The target was a DUF7716 domain-containing protein from Actinomycetes, and the sequence used may represent a single domain of it. Its binding site combined a tryptophan and a cluster of aspartates with an adjoining, largely helical surface.

Target sequence: MQSTLAEVLRTAAVLPWDHALYVSAGAGALTEETPVLVWDVDDVVDDGSDLPAAARALGYEYLIGIQDVRGVVENARAQRPAPTIADLLAALRYYVAHDAFISWR

Starting minibinder, 81 residues: GLTIRQIYRMLREFREEIEEIVETAKSDEEFLELLEELAEEMAEDLVKEFPDLDLEEAKEDLFYVVYKNHQMRFYLRLKNQ

All structures and binding outcomes described here came from a structure prediction model, not from measurement.

In the starting design, binder helix 1 laid Ile4, Arg5, Tyr8, Leu11, Arg12 and Arg15 across the target surface around Trp17, Asp18, Val41 and Asp42. Binder helix 3 and the following loop met target Gln67, Glu74, Asn75, Tyr95, Asp99 and Phe101. A script chose the edits. Each mutant was made from and compared with the current lead, the best design up to that point, and its edits were kept only if it took over that role.

N69A, in binder helix 3, was predicted to be neutral. The asparagine had rested against target Gln67, and alanine did the same, suggesting that the amide contributed little in this setting. The starting design remained the current lead.

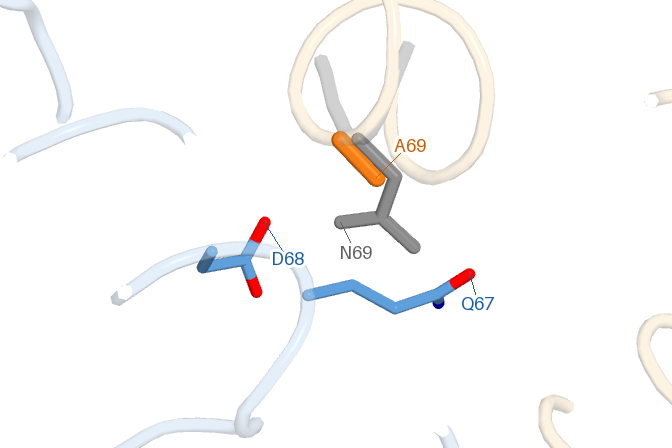
Binder edit N69A with target Gln67 and Asp68, showing the old side chain in gray, the new one in orange and target residues in blue. Each close-up shows one of several predicted models, with close polar atoms joined by dashes; the text counts only contacts that most of the models share.

The double mutant T3F and R15K was predicted to bind far more weakly. Binder Thr3, in the loop before helix 1, had only grazed target Asp50, whereas binder Arg15 had lain against target Trp17 and hydrogen-bonded to Gln67. The mutant could not be placed reliably on the target, and the effects of the two edits could not be separated.

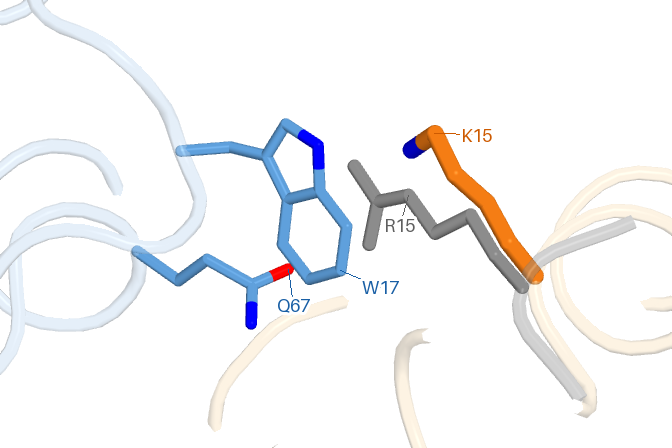
Binder edit R15K, drawn with target Trp17 and Gln67.

R73P, in the binder loop after helix 3, was predicted to boost binding. The arginine had made marginal contact with target Glu74, and proline made no persistent contact of its own. The gains lay nearby, where binder Met72 now reached target Gly71 and binder Leu76 met target Glu74. Proline restricts the backbone, so it may have held the loop in a shape that presented its neighbours better. This mutant became the current lead.

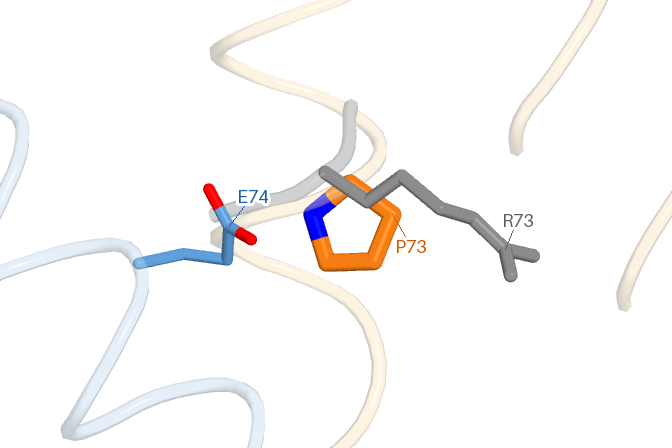
Binder edit R73P, drawn with target Glu74.

Predicted affinity fell sharply with R12K in helix 1. Binder Arg12 had packed against target Trp17 and Asp18 and formed salt bridges with Asp18, Asp40 and Asp42. Lysine kept these partners, but the rest of the helix suffered: binder Ile4 lost target Val41, binder Arg5 lost its salt bridge to target Asp42, and binder Tyr8 lost target Trp17. Positive charge alone was apparently insufficient. The longer reach and broad guanidinium group of arginine may have engaged the aspartates while leaving the helix properly seated.

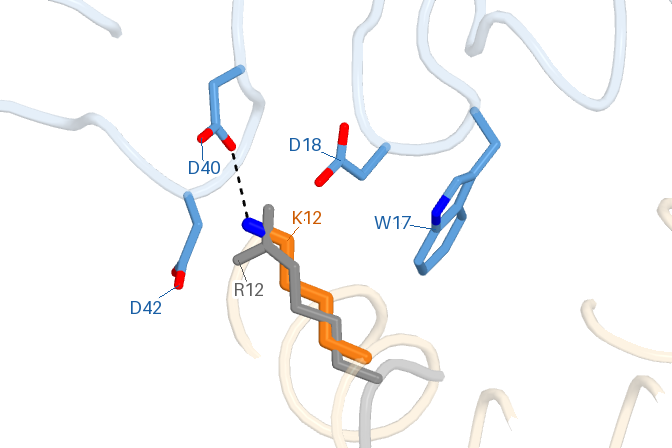
Binder edit R12K among target Trp17, Asp18, Asp40 and Asp42.

The loop edit M72Q was predicted to be highly damaging. Binder Met72 had nestled against target Gly71, Glu74, Asn75 and Phe101. Glutamine retained Asn75 and Phe101 and added a hydrogen bond to Asn75, but gave up the others. Binder Gln71 also parted from target Phe101, and binder Leu76 from target Glu74. The new polar bond seemed a poor exchange for the wider nonpolar packing of methionine.

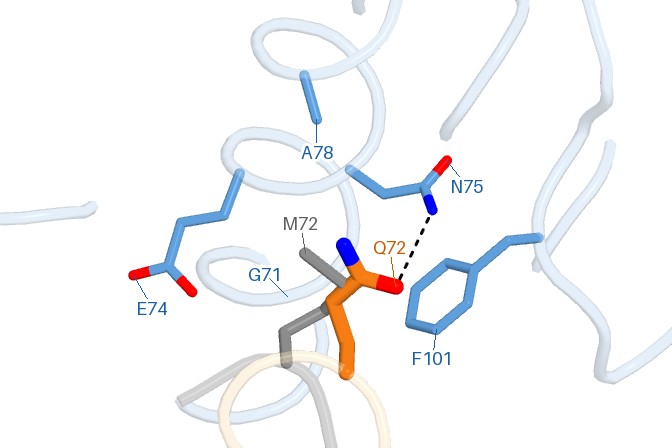
Binder edit M72Q with target Gly71, Glu74, Asn75, Ala78 and Phe101.

Together, H70F and M72I were predicted to diminish binding. At the end of binder helix 3, phenylalanine leaned on target Gln67, which the histidine had only brushed. Isoleucine kept all the target partners of binder Met72, although binder Leu76 lost target Glu74. A shorter, branched side chain may have shifted the loop, but either edit could have been responsible.

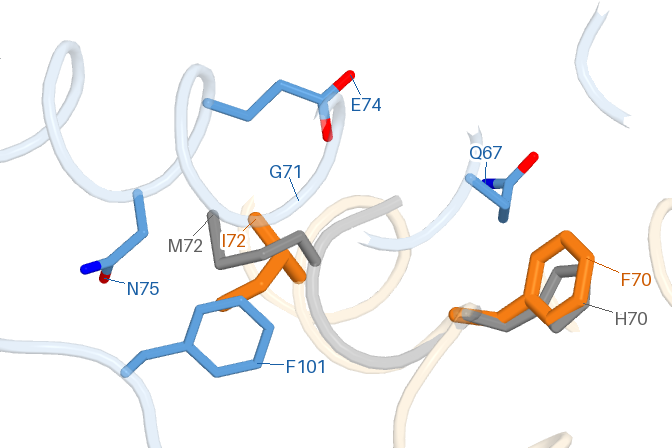
Binder edits M72I and H70F with target Gln67, Gly71, Glu74, Asn75 and Phe101.

With I4F, near the start of helix 1, predicted binding was much weaker. Binder Ile4 had fitted against target Val41 and Tyr62, with a backbone hydrogen bond to Asp50. No dependable arrangement emerged for the mutant complex. Because phenylalanine is also hydrophobic, the likelier difficulty was the size and shape of its ring.

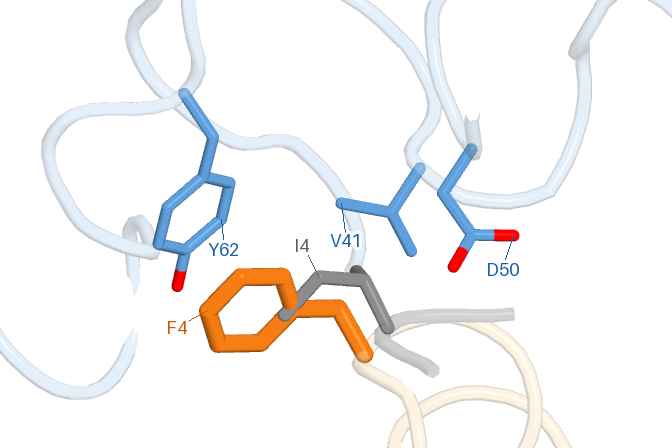
Binder edit I4F beside target Val41, Asp50 and Tyr62.

R15M, farther along binder helix 1, was predicted to be deleterious. Methionine preserved the contact with target Trp17 but lost the hydrogen bond that arginine had made to target Gln67. Binder Asn69 picked up a hydrogen bond to that glutamine, evidently without making up the difference. Covering the tryptophan thus appeared to be only part of the role of the arginine.

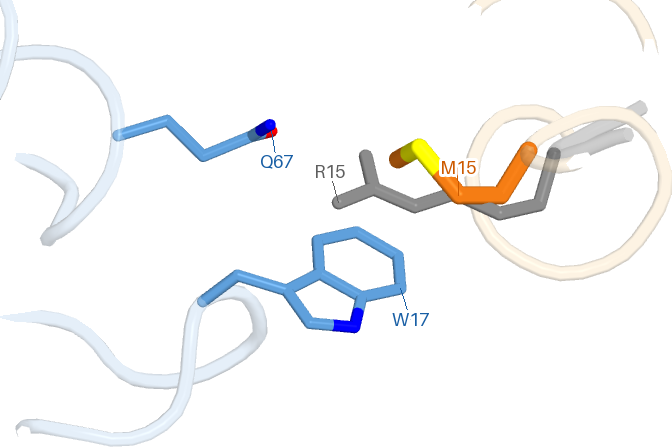
Binder edit R15M, shown with target Trp17 and Gln67.

Combining I4R with R12H caused a large drop in predicted affinity. The first edit put a charge where binder Ile4 had met target Val41 and Tyr62. The second replaced binder Arg12 with a shorter, mostly uncharged residue opposite the target aspartates. Both were plausible liabilities, but the placement of the mutant was uncertain and neither edit was tested alone.

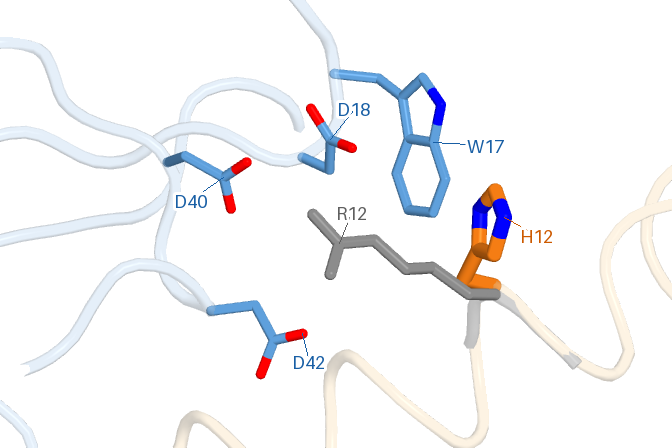
Binder edit R12H, overlaid on the pose of the earlier design, with target Trp17, Asp18, Asp40 and Asp42.

Predicted binding was weaker for the R15Q mutant. Glutamine stayed against target Trp17 but, despite its polar amide, did not reproduce the hydrogen bond from binder Arg15 to target Gln67. As with methionine, binder Asn69 bonded to that residue instead. Both results suggested that the position benefited from length combined with a hydrogen-bonding tip.

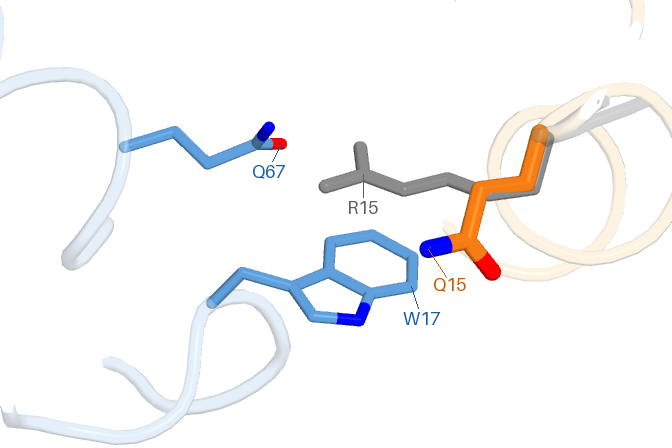
Binder edit R15Q beside target Trp17 and Gln67.

R12S was predicted to be severely deleterious. The model found no convincing binding mode, so new contacts could not be assigned. A small, neutral serine would be expected to forfeit both the salt bridges of binder Arg12 to target Asp18, Asp40 and Asp42 and its coverage of target Trp17.

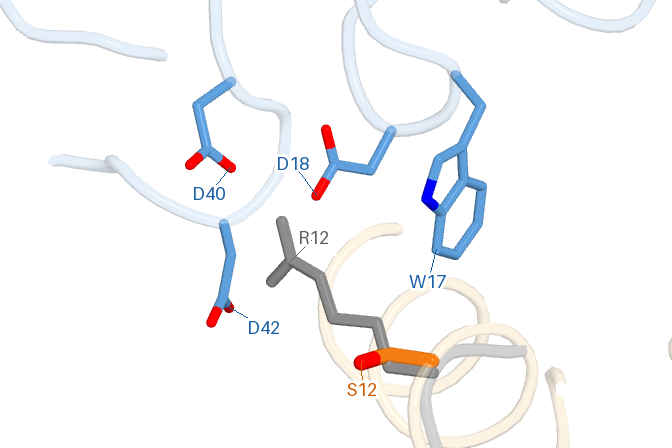
Binder edit R12S, superimposed on the pose of the earlier design, with target Trp17, Asp18, Asp40 and Asp42.

The helix 1 edit Y8W was predicted to diminish binding greatly. Binder Tyr8 had sat among target Trp17, Asp18 and Val41, and the mutant had no well-defined position on the target. Tryptophan preserves aromatic character, but its larger fused rings may not have fitted the space that tyrosine occupied.

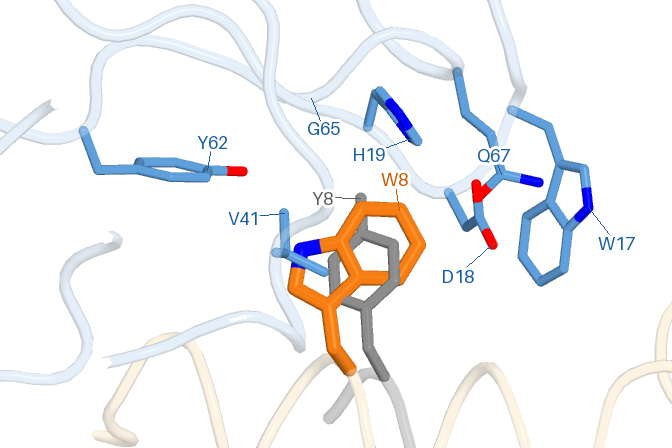
Binder edit Y8W with target Trp17, Asp18, His19, Val41, Tyr62, Gly65 and Gln67.

With M72N, predicted affinity fell steeply. Whereas binder Met72 had spanned target Gly71, Glu74, Asn75 and Phe101, asparagine merely skimmed target Gln67 and Gly71. Binder Leu76 also lost target Glu74. The side chain was probably too short and too polar to anchor the loop on this surface.

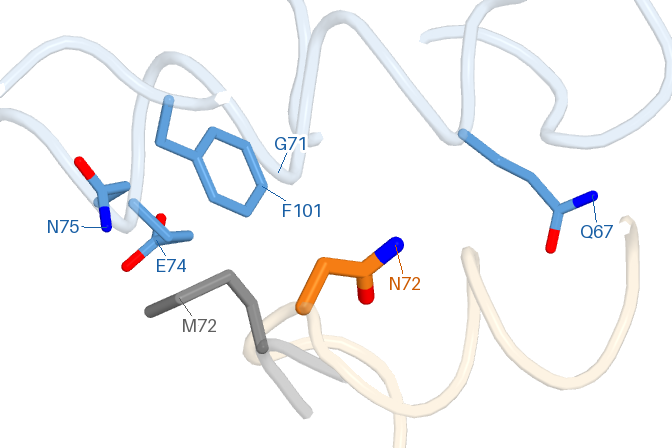
Binder edit M72N with target Gln67, Gly71, Glu74, Asn75 and Phe101.

The pair K68Y and M72A was predicted to be very damaging. In helix 3, binder Lys68 had lain along target Tyr95 and formed a salt bridge with Asp99. Tyrosine removed that positive charge, while alanine removed most of the packing surface of binder Met72. The modelled complex was too uncertain to interpret, and the share of each edit remained unknown.

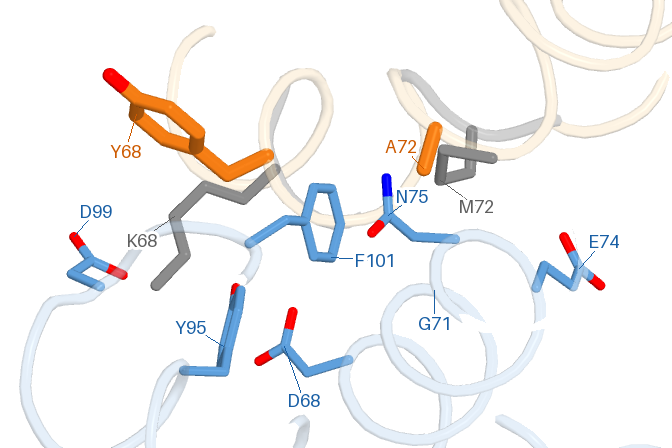
Binder edits M72A and K68Y with target Asp68, Gly71, Glu74, Asn75, Tyr95, Asp99 and Phe101.

When G1S was combined with N69A, predicted affinity rose. Neither glycine nor serine at the binder N terminus held a lasting contact with the target. Binder Ala69 touched target Asp68 as well as Gln67, and binder Lys68 gained a backbone hydrogen bond to target Tyr95. Binder Gln71 bonded to the backbone of target Asp99 and packed against Ala100. In exchange, binder Met72 lost target Gly71 and binder Leu76 lost target Glu74.

The small alanine may have let the end of helix 3 settle closer. However, N69A alone had been predicted to be tolerated without benefit before R73P was present, so the gain could have reflected G1S, the altered loop background or a combination. This mutant became the current lead, carrying G1S, N69A and R73P.

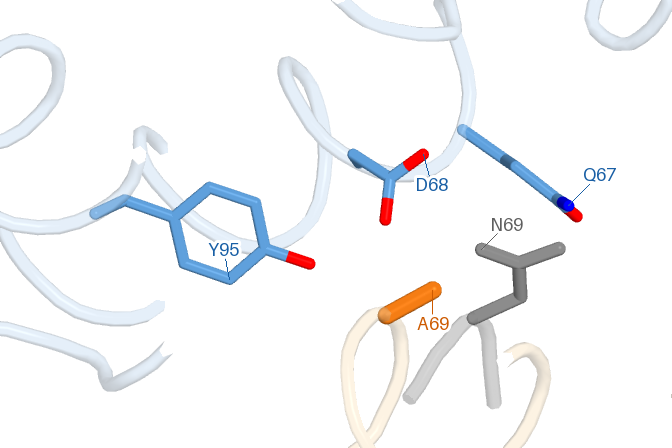
Binder edit N69A, shown with target Gln67, Asp68 and Tyr95.

D54S, in the binder loop before helix 3, was predicted to be deleterious. Neither side chain engaged the target consistently, yet the interface shifted. The hydrogen bonds from binder Lys68 to target Tyr95 and from binder Gln71 to target Asp99 disappeared, as did the contact of binder Ala69 with target Asp68. Binder His70, Met72 and Leu76 regained contacts with target Gln67, Gly71 and Glu74, respectively. An aspartate just before a helix can stabilize its first turn, but the contacts did not establish how this edit acted.

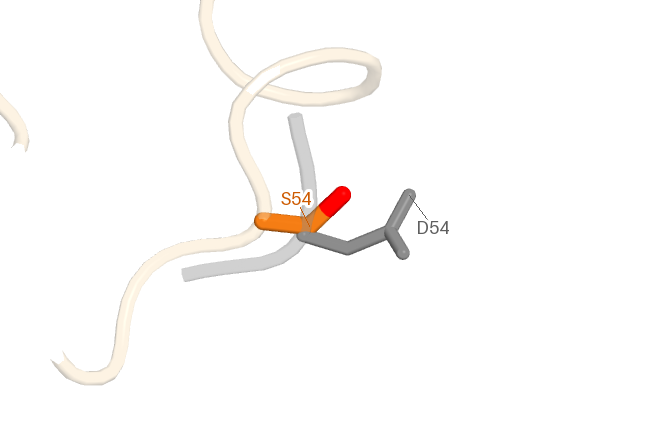
Binder edit D54S, with no target residue near enough to be drawn.

The mutant carrying L55V and M72Q had far weaker predicted binding. Position 55, at the start of binder helix 3, had no stable target contact with either residue. In the current lead, binder Met72 touched target Glu74, Asn75, Ala78 and Phe101, whereas glutamine kept only Asn75, bonding to its backbone. Binder Gln71 lost its hydrogen bond to the backbone of target Phe101, and binder Leu76 lost target Gln79. The result resembled that of M72Q alone, although a contribution from L55V was not excluded.

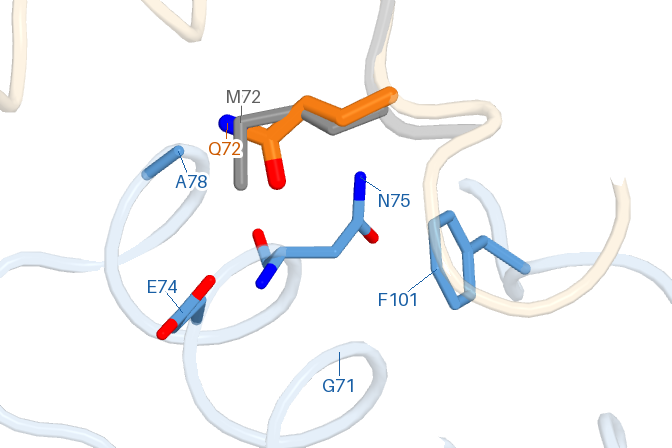
Binder edit M72Q among target Gly71, Glu74, Asn75, Ala78 and Phe101.

Pairing M72Q with L78I lowered predicted affinity. Binder Gln72 again packed and hydrogen-bonded only at target Asn75, and binder Leu76 again separated from target Gln79. Neither leucine nor isoleucine at position 78, in binder helix 4, made sustained contact with the target. The decline was milder than in the earlier M72Q mutants, for reasons the contacts did not reveal.

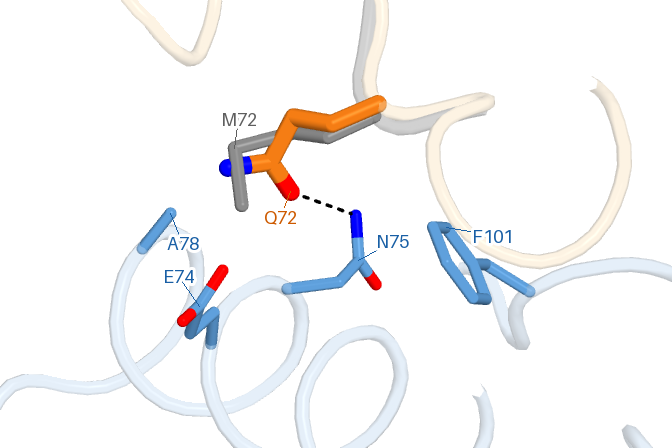
Binder edit M72Q beside target Glu74, Asn75, Ala78 and Phe101.

L11M together with M72Q was predicted to be strongly damaging. In binder helix 1, methionine lay against target Trp17 just as leucine had. Binder Gln72 touched target Gly71, Asn75 and Phe101 and hydrogen-bonded to Asn75, but lacked the contacts of methionine with Glu74 and Ala78. Binder Leu76 regained target Glu74, while binder Ala69 lost target Asp68, and binder Lys68 and Gln71 lost their hydrogen bonds to target Tyr95 and Asp99, respectively. M72Q was the likelier cause given its effect alone, but L11M was not isolated.

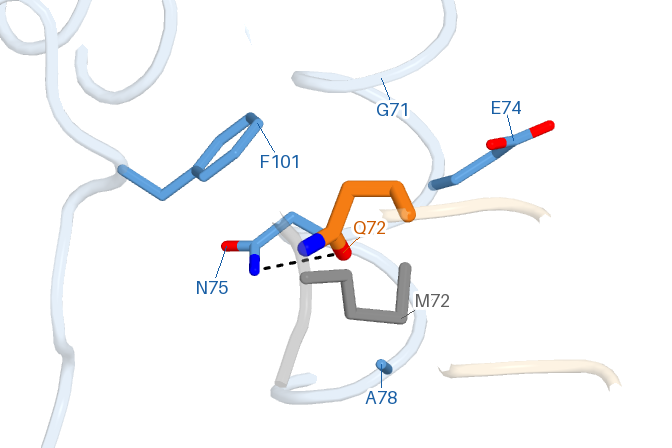
Binder edit M72Q, drawn with target Gly71, Glu74, Asn75, Ala78 and Phe101.

The best design overall carried G1S, N69A and R73P. Its predicted binding was far stronger than that of the starting design, and its interface was modelled with confidence.

Final sequence: SLTIRQIYRMLREFREEIEEIVETAKSDEEFLELLEELAEEMAEDLVKEFPDLDLEEAKEDLFYVVYKAHQMPFYLRLKNQ

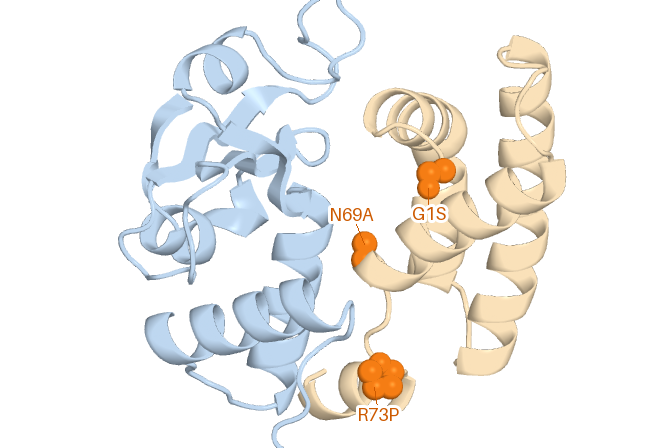
The whole final complex, with the target in pale blue, the binder in pale orange and side chains that differ from the start as orange spheres.

Taken together, the predictions favored a binder that engaged both parts of the site. On helix 1, they favored Arg12 facing target Asp18, Asp40 and Asp42, and Arg15 reaching across target Trp17 to Gln67. They also favored closely sized packing residues, with binder Ile4 against target Val41 and Tyr62 and binder Tyr8 beside target Trp17. Binder Arg5 and Leu11 completed this face, although their individual importance was not established.

On the other part of the site, the predictions favored a long, flexible, nonpolar methionine at binder position 72, lying against target Glu74, Asn75, Ala78 and Phe101, followed by proline at position 73. The best design also had a small residue at position 69, whose benefit was not separated from that of G1S. Its Tyr64, Lys68 and Gln71 made polar contacts with target Asp99, and its Leu76 and Asn80 rested on target Gln79 and Ala78. The predictions argued against larger aromatic rings at binder positions 4 and 8, replacing either Arg12 (even with lysine) or Arg15, placing a polar amide at position 72, and exchanging Asp54 for serine even though it lay outside the interface.